The target is a DUF1353 domain-containing protein from Lentisphaerota, possibly a single domain of it. Its site consists mostly of strands and loops, and the binder is an antibody Fv. Every structure and binding effect described here comes from computation rather than experiment.

Target sequence: MKIDVHKEDDRGNVYTLLEPLEYMGLTIPAGFESDGASVPRFFWQLVFPPGDSKALHAAFVHDYIYRTHPAGWTRADADKAFRELLIAGGIPARRANLAYYGVRWFGGGSWKEGKK

Starting antibody, each chain numbered sequentially: VH: QVQLQQSDAELVKPGASVKISCKASGYSITSGLLHWAKQKPEQGLEWIGYIIPSKGESKYNEKFKGKATLTADKSSSTAYMQLNSLTSEDSAVYFCKRNEDPHWGQGTTLTVSS VL: DIQMTQSPASLSVSVGETVTITCRASENIHNNVAWYQQKQGKSPQLLVYAATNLEDGVPSRFSGSGSGTQYSLKINSLQSEDFGSYYCQHELTLDWTFGGGTRLEIK

This is the structural model for those sequences.
């Protein structure tokens, strides 16, 4: 996965996908920006510690699904994919499960903001 | 309120070089990728390349390697495209566009007159 | 490189008619297609992104459809302000390619 990173004043790191990313029938286009906005800020320290890239794949997929509402994907599907990709990226299962419950319980607002 | 303001039209002689600017306002130019495109009169759009302003890295359409050079100045939030060894085939309108933004720069008309 | 083949190149139609413009991609672009309208002397204006989503402020007489390698832009009940040029573009990869364009003229 090829990415670029830049900082925004009040948001921290923003990651830009430089090549398409495939996941379970989804194709996330190059140029897509992930900032972790689909994950409640309180849970960021579980998955997005400074200098740690383990959660990037999960963040791209979760942000993409929350923002674009692709056909055949529910918010629950996105949240399950988030957990699985966190674990696959090397986040300990305990922290991945806490982050999963964070998006399950508090992600509804971000989901609604994405739908257009 | 994101805007890309391009430099004024240019009239230049064959063989010269020109530097077209694209100033970002409403965001920092380091916030994502910036593309450039060419449109000859009454013709379609042709992708030139992009720059990653945060890194200064660029990628070019093969047709424009050696013709175009993309740079950015983070402090002024301005991207630049230099076109070298100008010929009448370079007469066109040139656009800049942020990757994630639906809006384009207003275009810069380049006329290469022999 | 992904090629975008757009048709027709030009079309003369009357106000009130329905128009369909098509693009064929040389490979599957997974609905990563945008449609633009361009008035003479102006910048391209986004109409449709991700194959089917209307940009905010675009009239509902515009619609996008398609999947895989085949995509279309449809304009129902054409209005006088709809004349101009139309372009498709793939956005799957960062090396963008545009269709050749469609010039839509008053009959």
């Amino acid at each position: 996965m090829k990415i670029d990173v830049h900082k925004e004043d009040d948001r921290g790191n923003v990651y830009t996908l430089l090549e398409p990313l495939e996941y379970m029938g989804l194709t996330i286009p190059a140029g897509f920006e992930s900032d972790g906005a689909s994950v409640p800020r309180f849970f960021w320290q579980l998955v997005f510690p400074p200098g740690d890239s383990k959660a990037l794949h999960a963040a791209f997929v979760h942000d993409y699904i929350y923002r674009t509402h692709p056909a055949g994907w529910t918010r629950a599907d996105a949240d399950k994919a988030f957990r699985e990709l966190l674990i696959a990226g090397g986040i300990p299962a305990r922290r991945a499960n806490l982050a999963y419950y964070g998006v399950r319980w508090f992600g509804g607002g971000s989901w609604k903001e994405g739908k257009k | 309120q994101v805007q890309l303001q391009q430099s004024d039209a240019e009239l230049v002689k064959p063989g010269a070089s020109v530097k077209i600017s694209c100033k970002a306002s409403g965001y920092s130019i380091t916030s994502g990728l910036l593309h450039w495109a060419k449109q000859k009169p009454e013709q379609g759009l042709e992708w030139i390349g992009y720059i990653i302003p945060s890194k200064g890295e660029s990628k070019y359409n093969e047709k424009f390697k050696g013709k175009a050079t993309l740079t950015a100045d983070k402090s002024s939030s301005t991207a630049y495209m230099q076109l070298n060894s100008l010929t009448s085939e370079d007469s066109a309108v040139y656009f800049c566009k942020r990757n994630e933004d639906p809006h384009w720069g207003q275009g810069t008309t380049l006329t290469v007159s022999s | 490189d992904i090629q975008m083949t757009q048709s027709p190149a030009s079309l003369s139609v009357s106000v009130g008619e329905t128009v369909t413009i098509t693009c064929r991609a040389s490979e599957n672009i997974h609905n990563n297609v945008a449609w633009y309208q361009q008035k003479q002397g102006k910048s391209p204006q986004l109409l449709v992104y991700a194959a089917t989503n209307l940009e905010d402020g675009v009239p509902s007489r515009f619609s996008g459809s398609g999947s895989g390698t085949q995509y279309s832009l449809k304009i129902n009940s054409l209005q006088s302000e709809d004349f101009g040029s139309y372009y498709c573009q793939h956005e799957l990869t960062l090396d963008w390619t545009f269709g050749g364009g469609t010039r839509l003229e008053i009959k």

At the start, the heavy chain reaches target Asp4, Thr16, Leu18, Gly31 and Glu33, while the light chain covers target Leu18, Pro20, Thr27, Pro29 and Ala30.

## Heavy-chain 32, light-chain 92

What does heavy-chain Gly32→Arg / light-chain Leu92→Phe do? Predicted affinity is about unchanged. In CDR-H1, arginine forms a salt bridge with target Glu33, which glycine only grazed. In CDR-L3, phenylalanine extends leucine's contact with target Pro20 to Thr27 and Pro29. Light-chain His30 loses its hydrogen bond to target Thr27, so gains and losses may cancel.

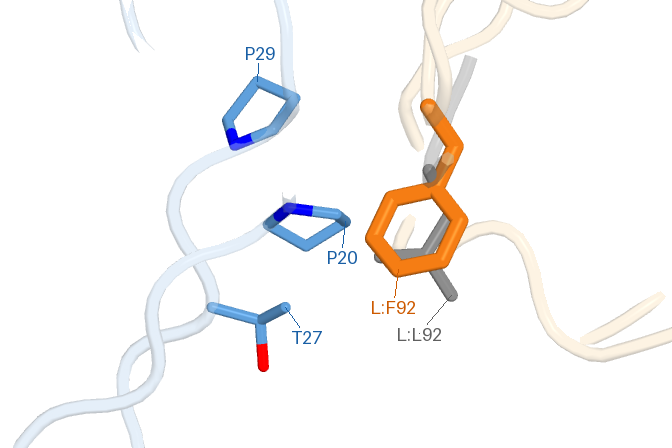
Light-chain Leu92→Phe beside target Pro20, Thr27 and Pro29, with the old side chain gray, the new one orange and the target blue. The close-ups each come from a single predicted structure, whose polar contacts are dashed; only those that persist from model to model count as bonds in the text.

## Light-chain 30

Does light-chain His30→Asn matter? Predicted affinity holds steady. Both side chains touch and hydrogen-bond to target Thr27, suggesting that either polar group serves at this CDR-L1 position.

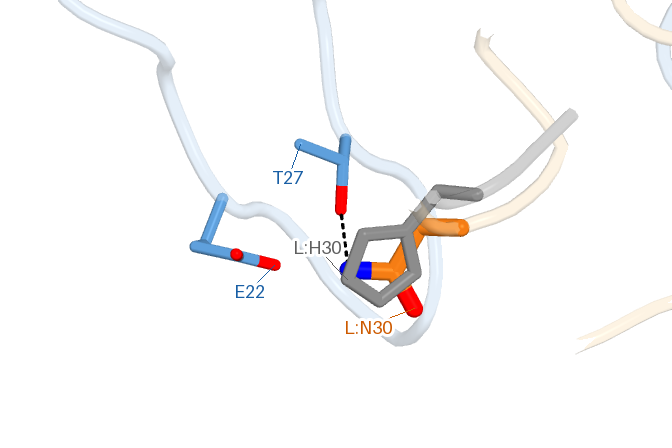
Light-chain His30→Asn with target Glu22 and Thr27.

## Light-chain 53 and 92

What about light-chain Asn53→Asp / Leu92→Phe? Predicted affinity stays much the same. Asparagine in CDR-L2 only brushed target Lys116, whereas aspartate pairs with target Lys115, and phenylalanine again spreads over target Pro20, Thr27 and Pro29. The contacts do not explain why these additions bring no benefit.

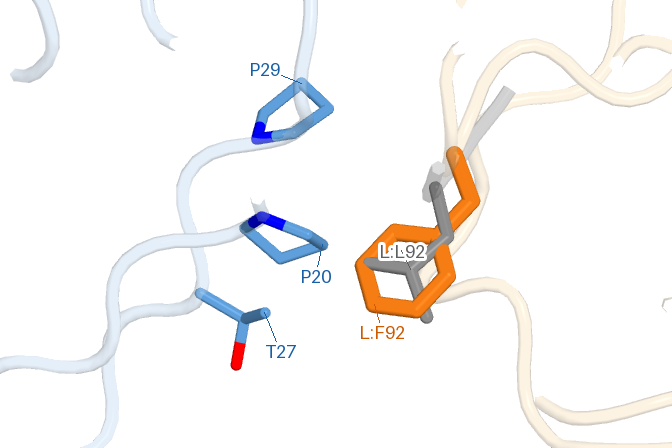
Light-chain Leu92→Phe with target Pro20, Thr27 and Pro29.

## Light-chain 32

How does light-chain Asn32→His fare? Predicted affinity rises, making this the best design so far. In CDR-L1, histidine keeps the contact with target Pro29 and adds a hydrogen bond to the backbone of target Thr27. Asparagine made that bond in the light-chain His30→Asn mutant without benefit, so the ring's fit against proline may also matter.

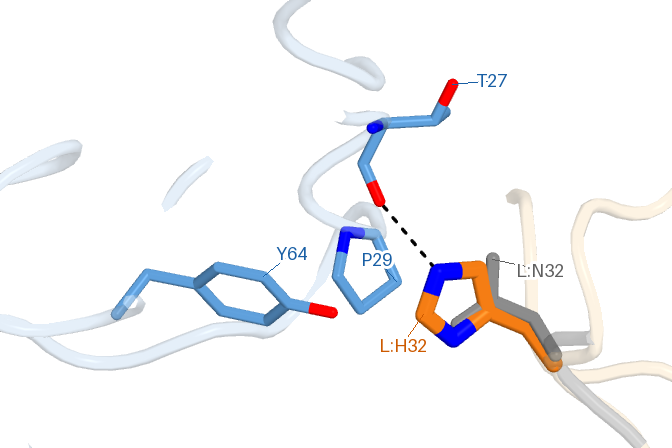
Light-chain Asn32→His with target Thr27, Pro29 and Tyr64.

## Heavy-chain 31

With light-chain His32 in place, what does heavy-chain Ser31→Thr do? Affinity is expected to stay level. This CDR-H1 residue still touches target His6, now hydrogen-bonds to it through the backbone, and reaches target Glu8. Heavy-chain Leu33 loses contact with target Leu18, perhaps offsetting that.

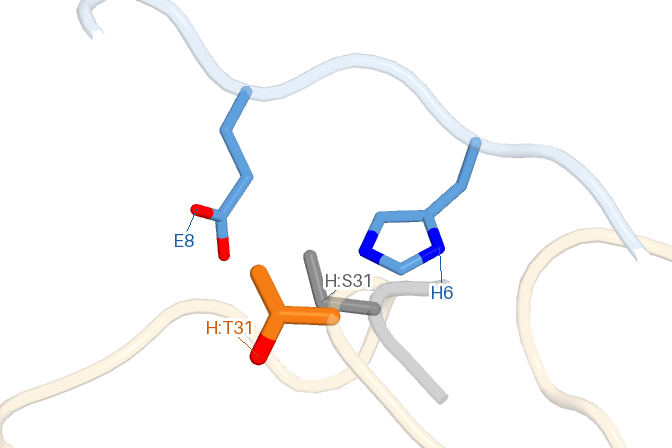
Heavy-chain Ser31→Thr with target His6 and Glu8.

## Heavy-chain 100, light-chain 53 and 93

What follows from heavy-chain Glu100→His / light-chain Asn53→Trp / light-chain Thr93→Met? Predicted affinity falls. In CDR-H3, histidine leaves target Glu33 and hydrogen-bonds to the backbone of target Gly31 and Phe32. Tryptophan lies against target Lys115 and Lys116, where asparagine had little contact, and methionine meets target Pro20 as threonine did. These contacts reveal no clear culprit.

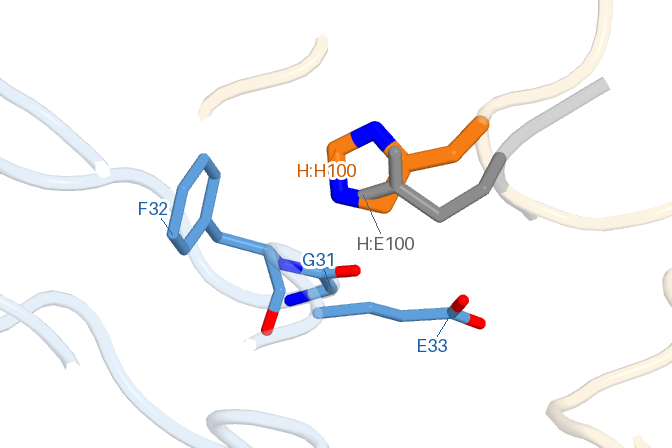
Heavy-chain Glu100→His with target Gly31, Phe32 and Glu33.

## Light-chain 32 and 94

What happens with light-chain His32→Trp / Leu94→Tyr? Predicted affinity decreases sharply, and the antibody cannot be placed reliably on the target. Histidine fitted against target Thr27 and Pro29, and the CDR-L3 leucine against target Leu18 and Ala30. Either larger ring may be too bulky.

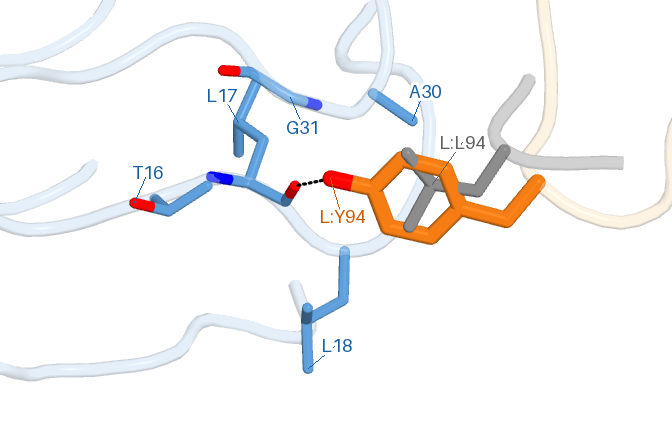
Light-chain Leu94→Tyr with target Thr16, Leu17, Leu18, Ala30 and Gly31.

## Heavy-chain 100, light-chain 95

How about heavy-chain Glu100→Arg / light-chain Asp95→Glu? The pair is expected to enhance affinity, and both mutations carry forward. Arginine rests against target Gly31 and Phe32, whereas glutamate sat beside the like-charged target Glu33. Light-chain 95 makes no lasting target contact in either form. The charge reversal is a plausible cause, though it is not tested alone.

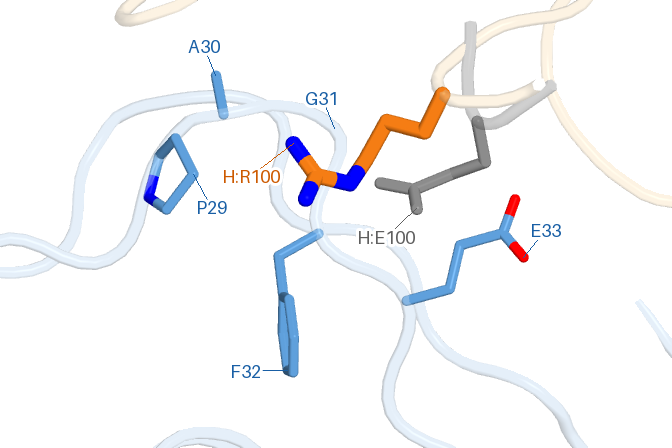
Heavy-chain Glu100→Arg with target Pro29, Ala30, Gly31, Phe32 and Glu33.

## Heavy-chain 100, light-chain 92

What is the effect of heavy-chain Arg100→Tyr / light-chain Leu92→Pro? Predicted affinity falls steeply, and no dependable binding arrangement emerges. Tyrosine removes the positive charge beside target Gly31 and Phe32. Proline restricts the backbone and lacks an amide hydrogen, so it could disrupt the backbone hydrogen bond that leucine made with target Ala30.

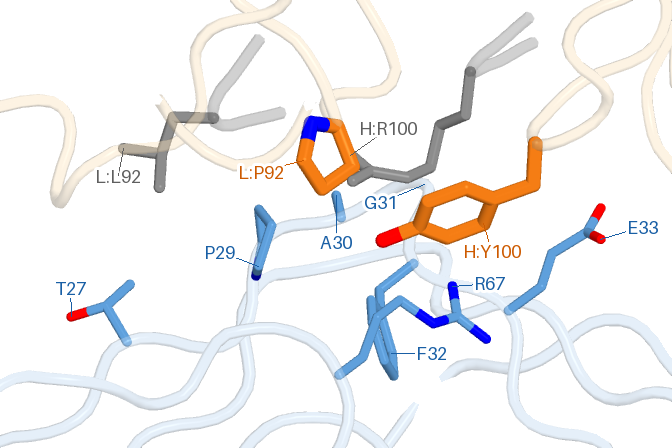
Heavy-chain Arg100→Tyr / light-chain Leu92→Pro with target Thr27, Pro29, Ala30, Gly31, Phe32, Glu33 and Arg67.

## Light-chain 49 and 56

Does light-chain Tyr49→Phe / Asp56→Glu change anything? Predicted affinity hardly moves. The framework phenylalanine gains a contact with target Lys116 that tyrosine lacked, while glutamate in CDR-L2 loses aspartate's salt bridge to that lysine. One contact may compensate for the other.

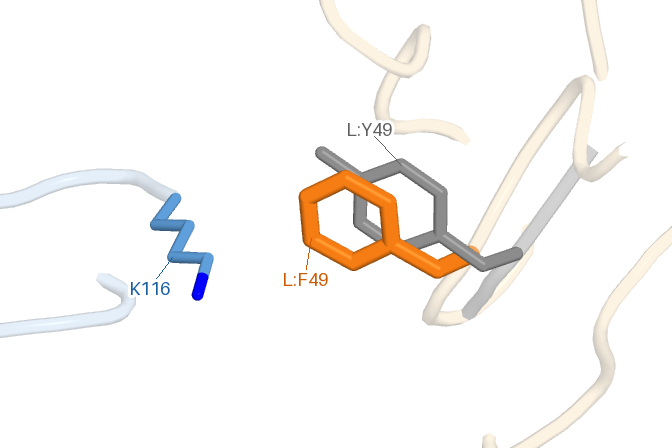
Light-chain Tyr49→Phe with target Lys116.

## Heavy-chain 100, light-chain 92 and 94

Where does heavy-chain Arg100→Ile / light-chain Leu92→Tyr / light-chain Leu94→Val lead? It is expected to reduce affinity greatly. Isoleucine trades target Gly31 and Phe32 for target Glu33, whose charge it cannot complement. Tyrosine keeps leucine's contacts and adds target Thr27, but the shorter valine holds only target Ala30, losing Leu18. The lost charge and lost hydrophobic contact may both contribute.

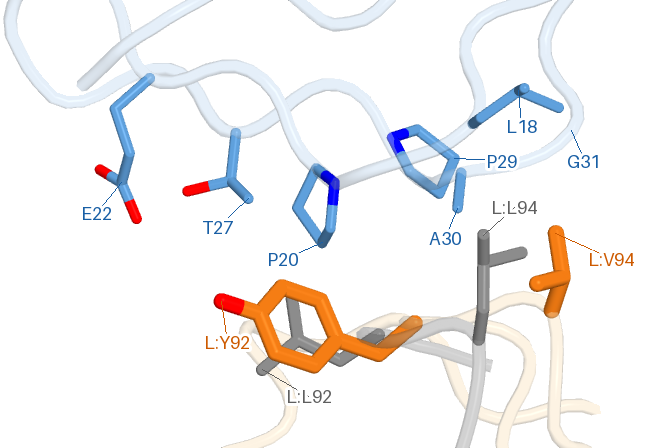
Light-chain Leu92→Tyr / Leu94→Val with target Leu18, Pro20, Glu22, Thr27, Pro29, Ala30 and Gly31.

## Heavy-chain 100, light-chain 56

And heavy-chain Arg100→Phe / light-chain Asp56→Lys? Predicted affinity decreases. Phenylalanine covers target Pro29 through Phe32, more than arginine did, but carries no charge. Lysine gives up the salt bridge to target Lys116. Since the light-chain Asp56→Glu mutant lost that bridge without evident cost, removing arginine or introducing like-charge repulsion seems a likelier cause.

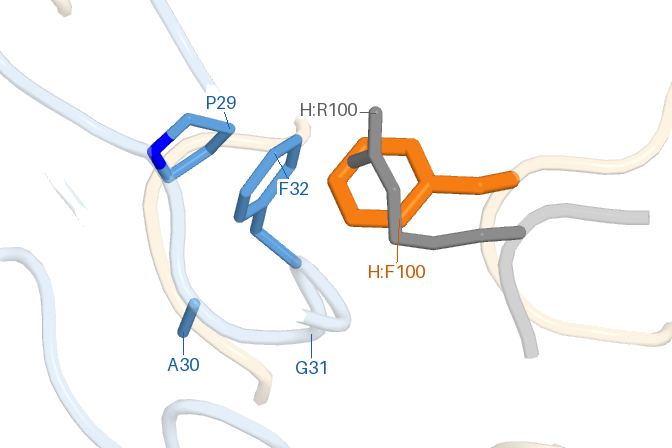
Heavy-chain Arg100→Phe with target Pro29, Ala30, Gly31 and Phe32.

## Heavy-chain 32 and 55, light-chain 92

What comes of heavy-chain Gly32→Glu / heavy-chain Lys55→Leu / light-chain Leu92→Ile? Predicted affinity falls, and the antibody sits differently. Heavy-chain 32 moves from target His6 to Pro20, and heavy-chain 55, in CDR-H2, from target Asp4 to Pro29. Isoleucine leaves target Pro20 and Ala30, only skimming His6 and Leu18. Losing lysine's salt bridge to target Asp4 may help unseat the original arrangement.

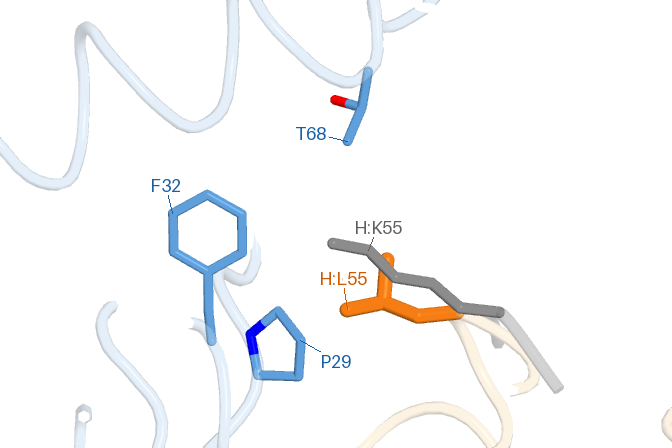
Heavy-chain Lys55→Leu with target Pro29, Phe32 and Thr68, the old binder overlaid on the new pose.

## Heavy-chain 55, light-chain 94

How does heavy-chain Lys55→Asp / light-chain Leu94→Glu turn out? A large reduction in affinity is expected, and the complex becomes too uncertain to read contacts from. Aspartate could repel target Asp4, lysine's former partner, while glutamate puts a charge where leucine met the nonpolar target Leu18 and Ala30.

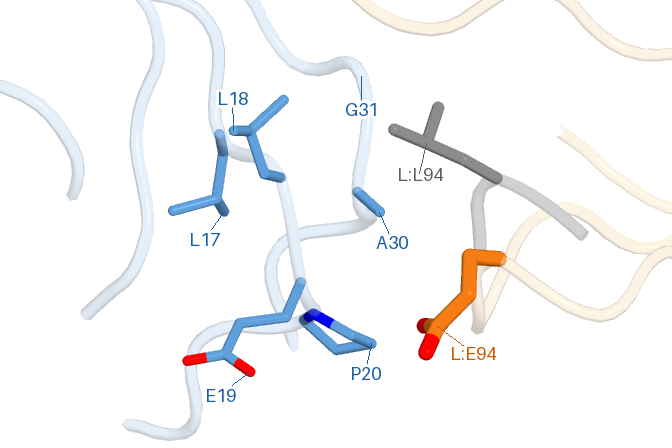
Light-chain Leu94→Glu with target Leu17, Leu18, Glu19, Pro20, Ala30 and Gly31.

## Heavy-chain 54 and 99, light-chain 91

What does heavy-chain Ser54→Arg / heavy-chain Asn99→Gln / light-chain Glu91→Leu bring? Predicted affinity increases, and all three mutations are kept. Where the CDR-H2 serine hardly reached the target, arginine forms a salt bridge with target Asp4, hydrogen-bonds to the Val5 backbone and lies against His6. Glutamine in CDR-H3 touches target Gly31 but loses asparagine's hydrogen bond. Light-chain 91 stays marginal to target Pro29 and Ala30.

Heavy-chain Arg100 also gains a salt bridge with target Glu8, though it nears the like-charged target Arg11. Better charge pairing probably helps, but no mutation is isolated.

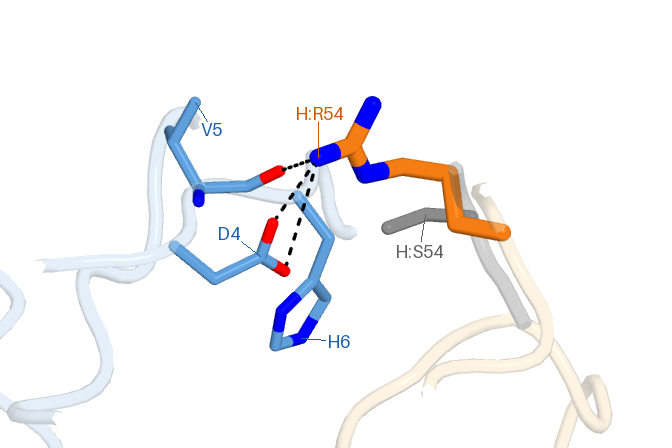
Heavy-chain Ser54→Arg with target Asp4, Val5 and His6.

## The resulting design

That mutant is the best overall, with a confidently modelled interface and predicted affinity far above the start. It carries heavy-chain Ser54→Arg / Asn99→Gln / Glu100→Arg and light-chain Asn32→His / Glu91→Leu / Asp95→Glu.

Final sequence: VH: QVQLQQSDAELVKPGASVKISCKASGYSITSGLLHWAKQKPEQGLEWIGYIIPRKGESKYNEKFKGKATLTADKSSSTAYMQLNSLTSEDSAVYFCKRQRDPHWGQGTTLTVSS VL: DIQMTQSPASLSVSVGETVTITCRASENIHNHVAWYQQKQGKSPQLLVYAATNLEDGVPSRFSGSGSGTQYSLKINSLQSEDFGSYYCQHLLTLEWTFGGGTRLEIK

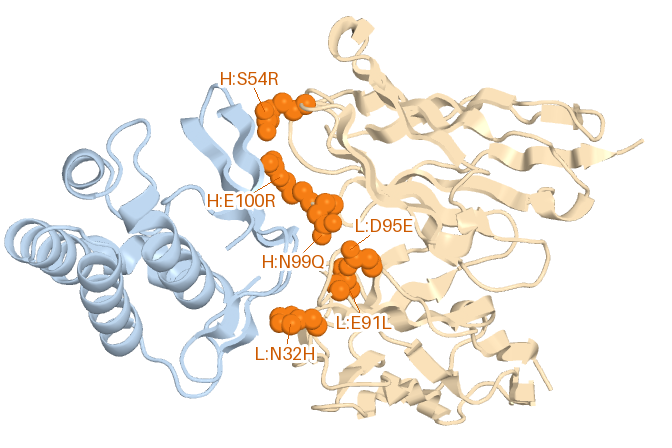
The final complex, with the target pale blue, the binder pale orange and side chains that differ from the start as orange spheres.

## What does this target want?

The predictions favor positive heavy-chain residues facing the target's acids: Arg54 and Lys55 at target Asp4, and Arg100 at target Glu8 and Glu33. On the light chain, they favor His32 against target Thr27 and Pro29, and histidine or asparagine at 30. Light-chain 92 suits leucine, or phenylalanine as tried on the starting design, covering target Pro20 and keeping the backbone bond to Ala30. Light-chain 94 suits leucine, spanning target Leu18 and Ala30.

They disfavor replacing heavy-chain Lys55 or Arg100, changing the size or charge of light-chain Leu94, and placing tryptophan at light-chain 32 or proline at light-chain 92, although each warning comes from combined mutations. Extra contacts alone, including those to target Lys115 and Lys116, often bring no predicted gain.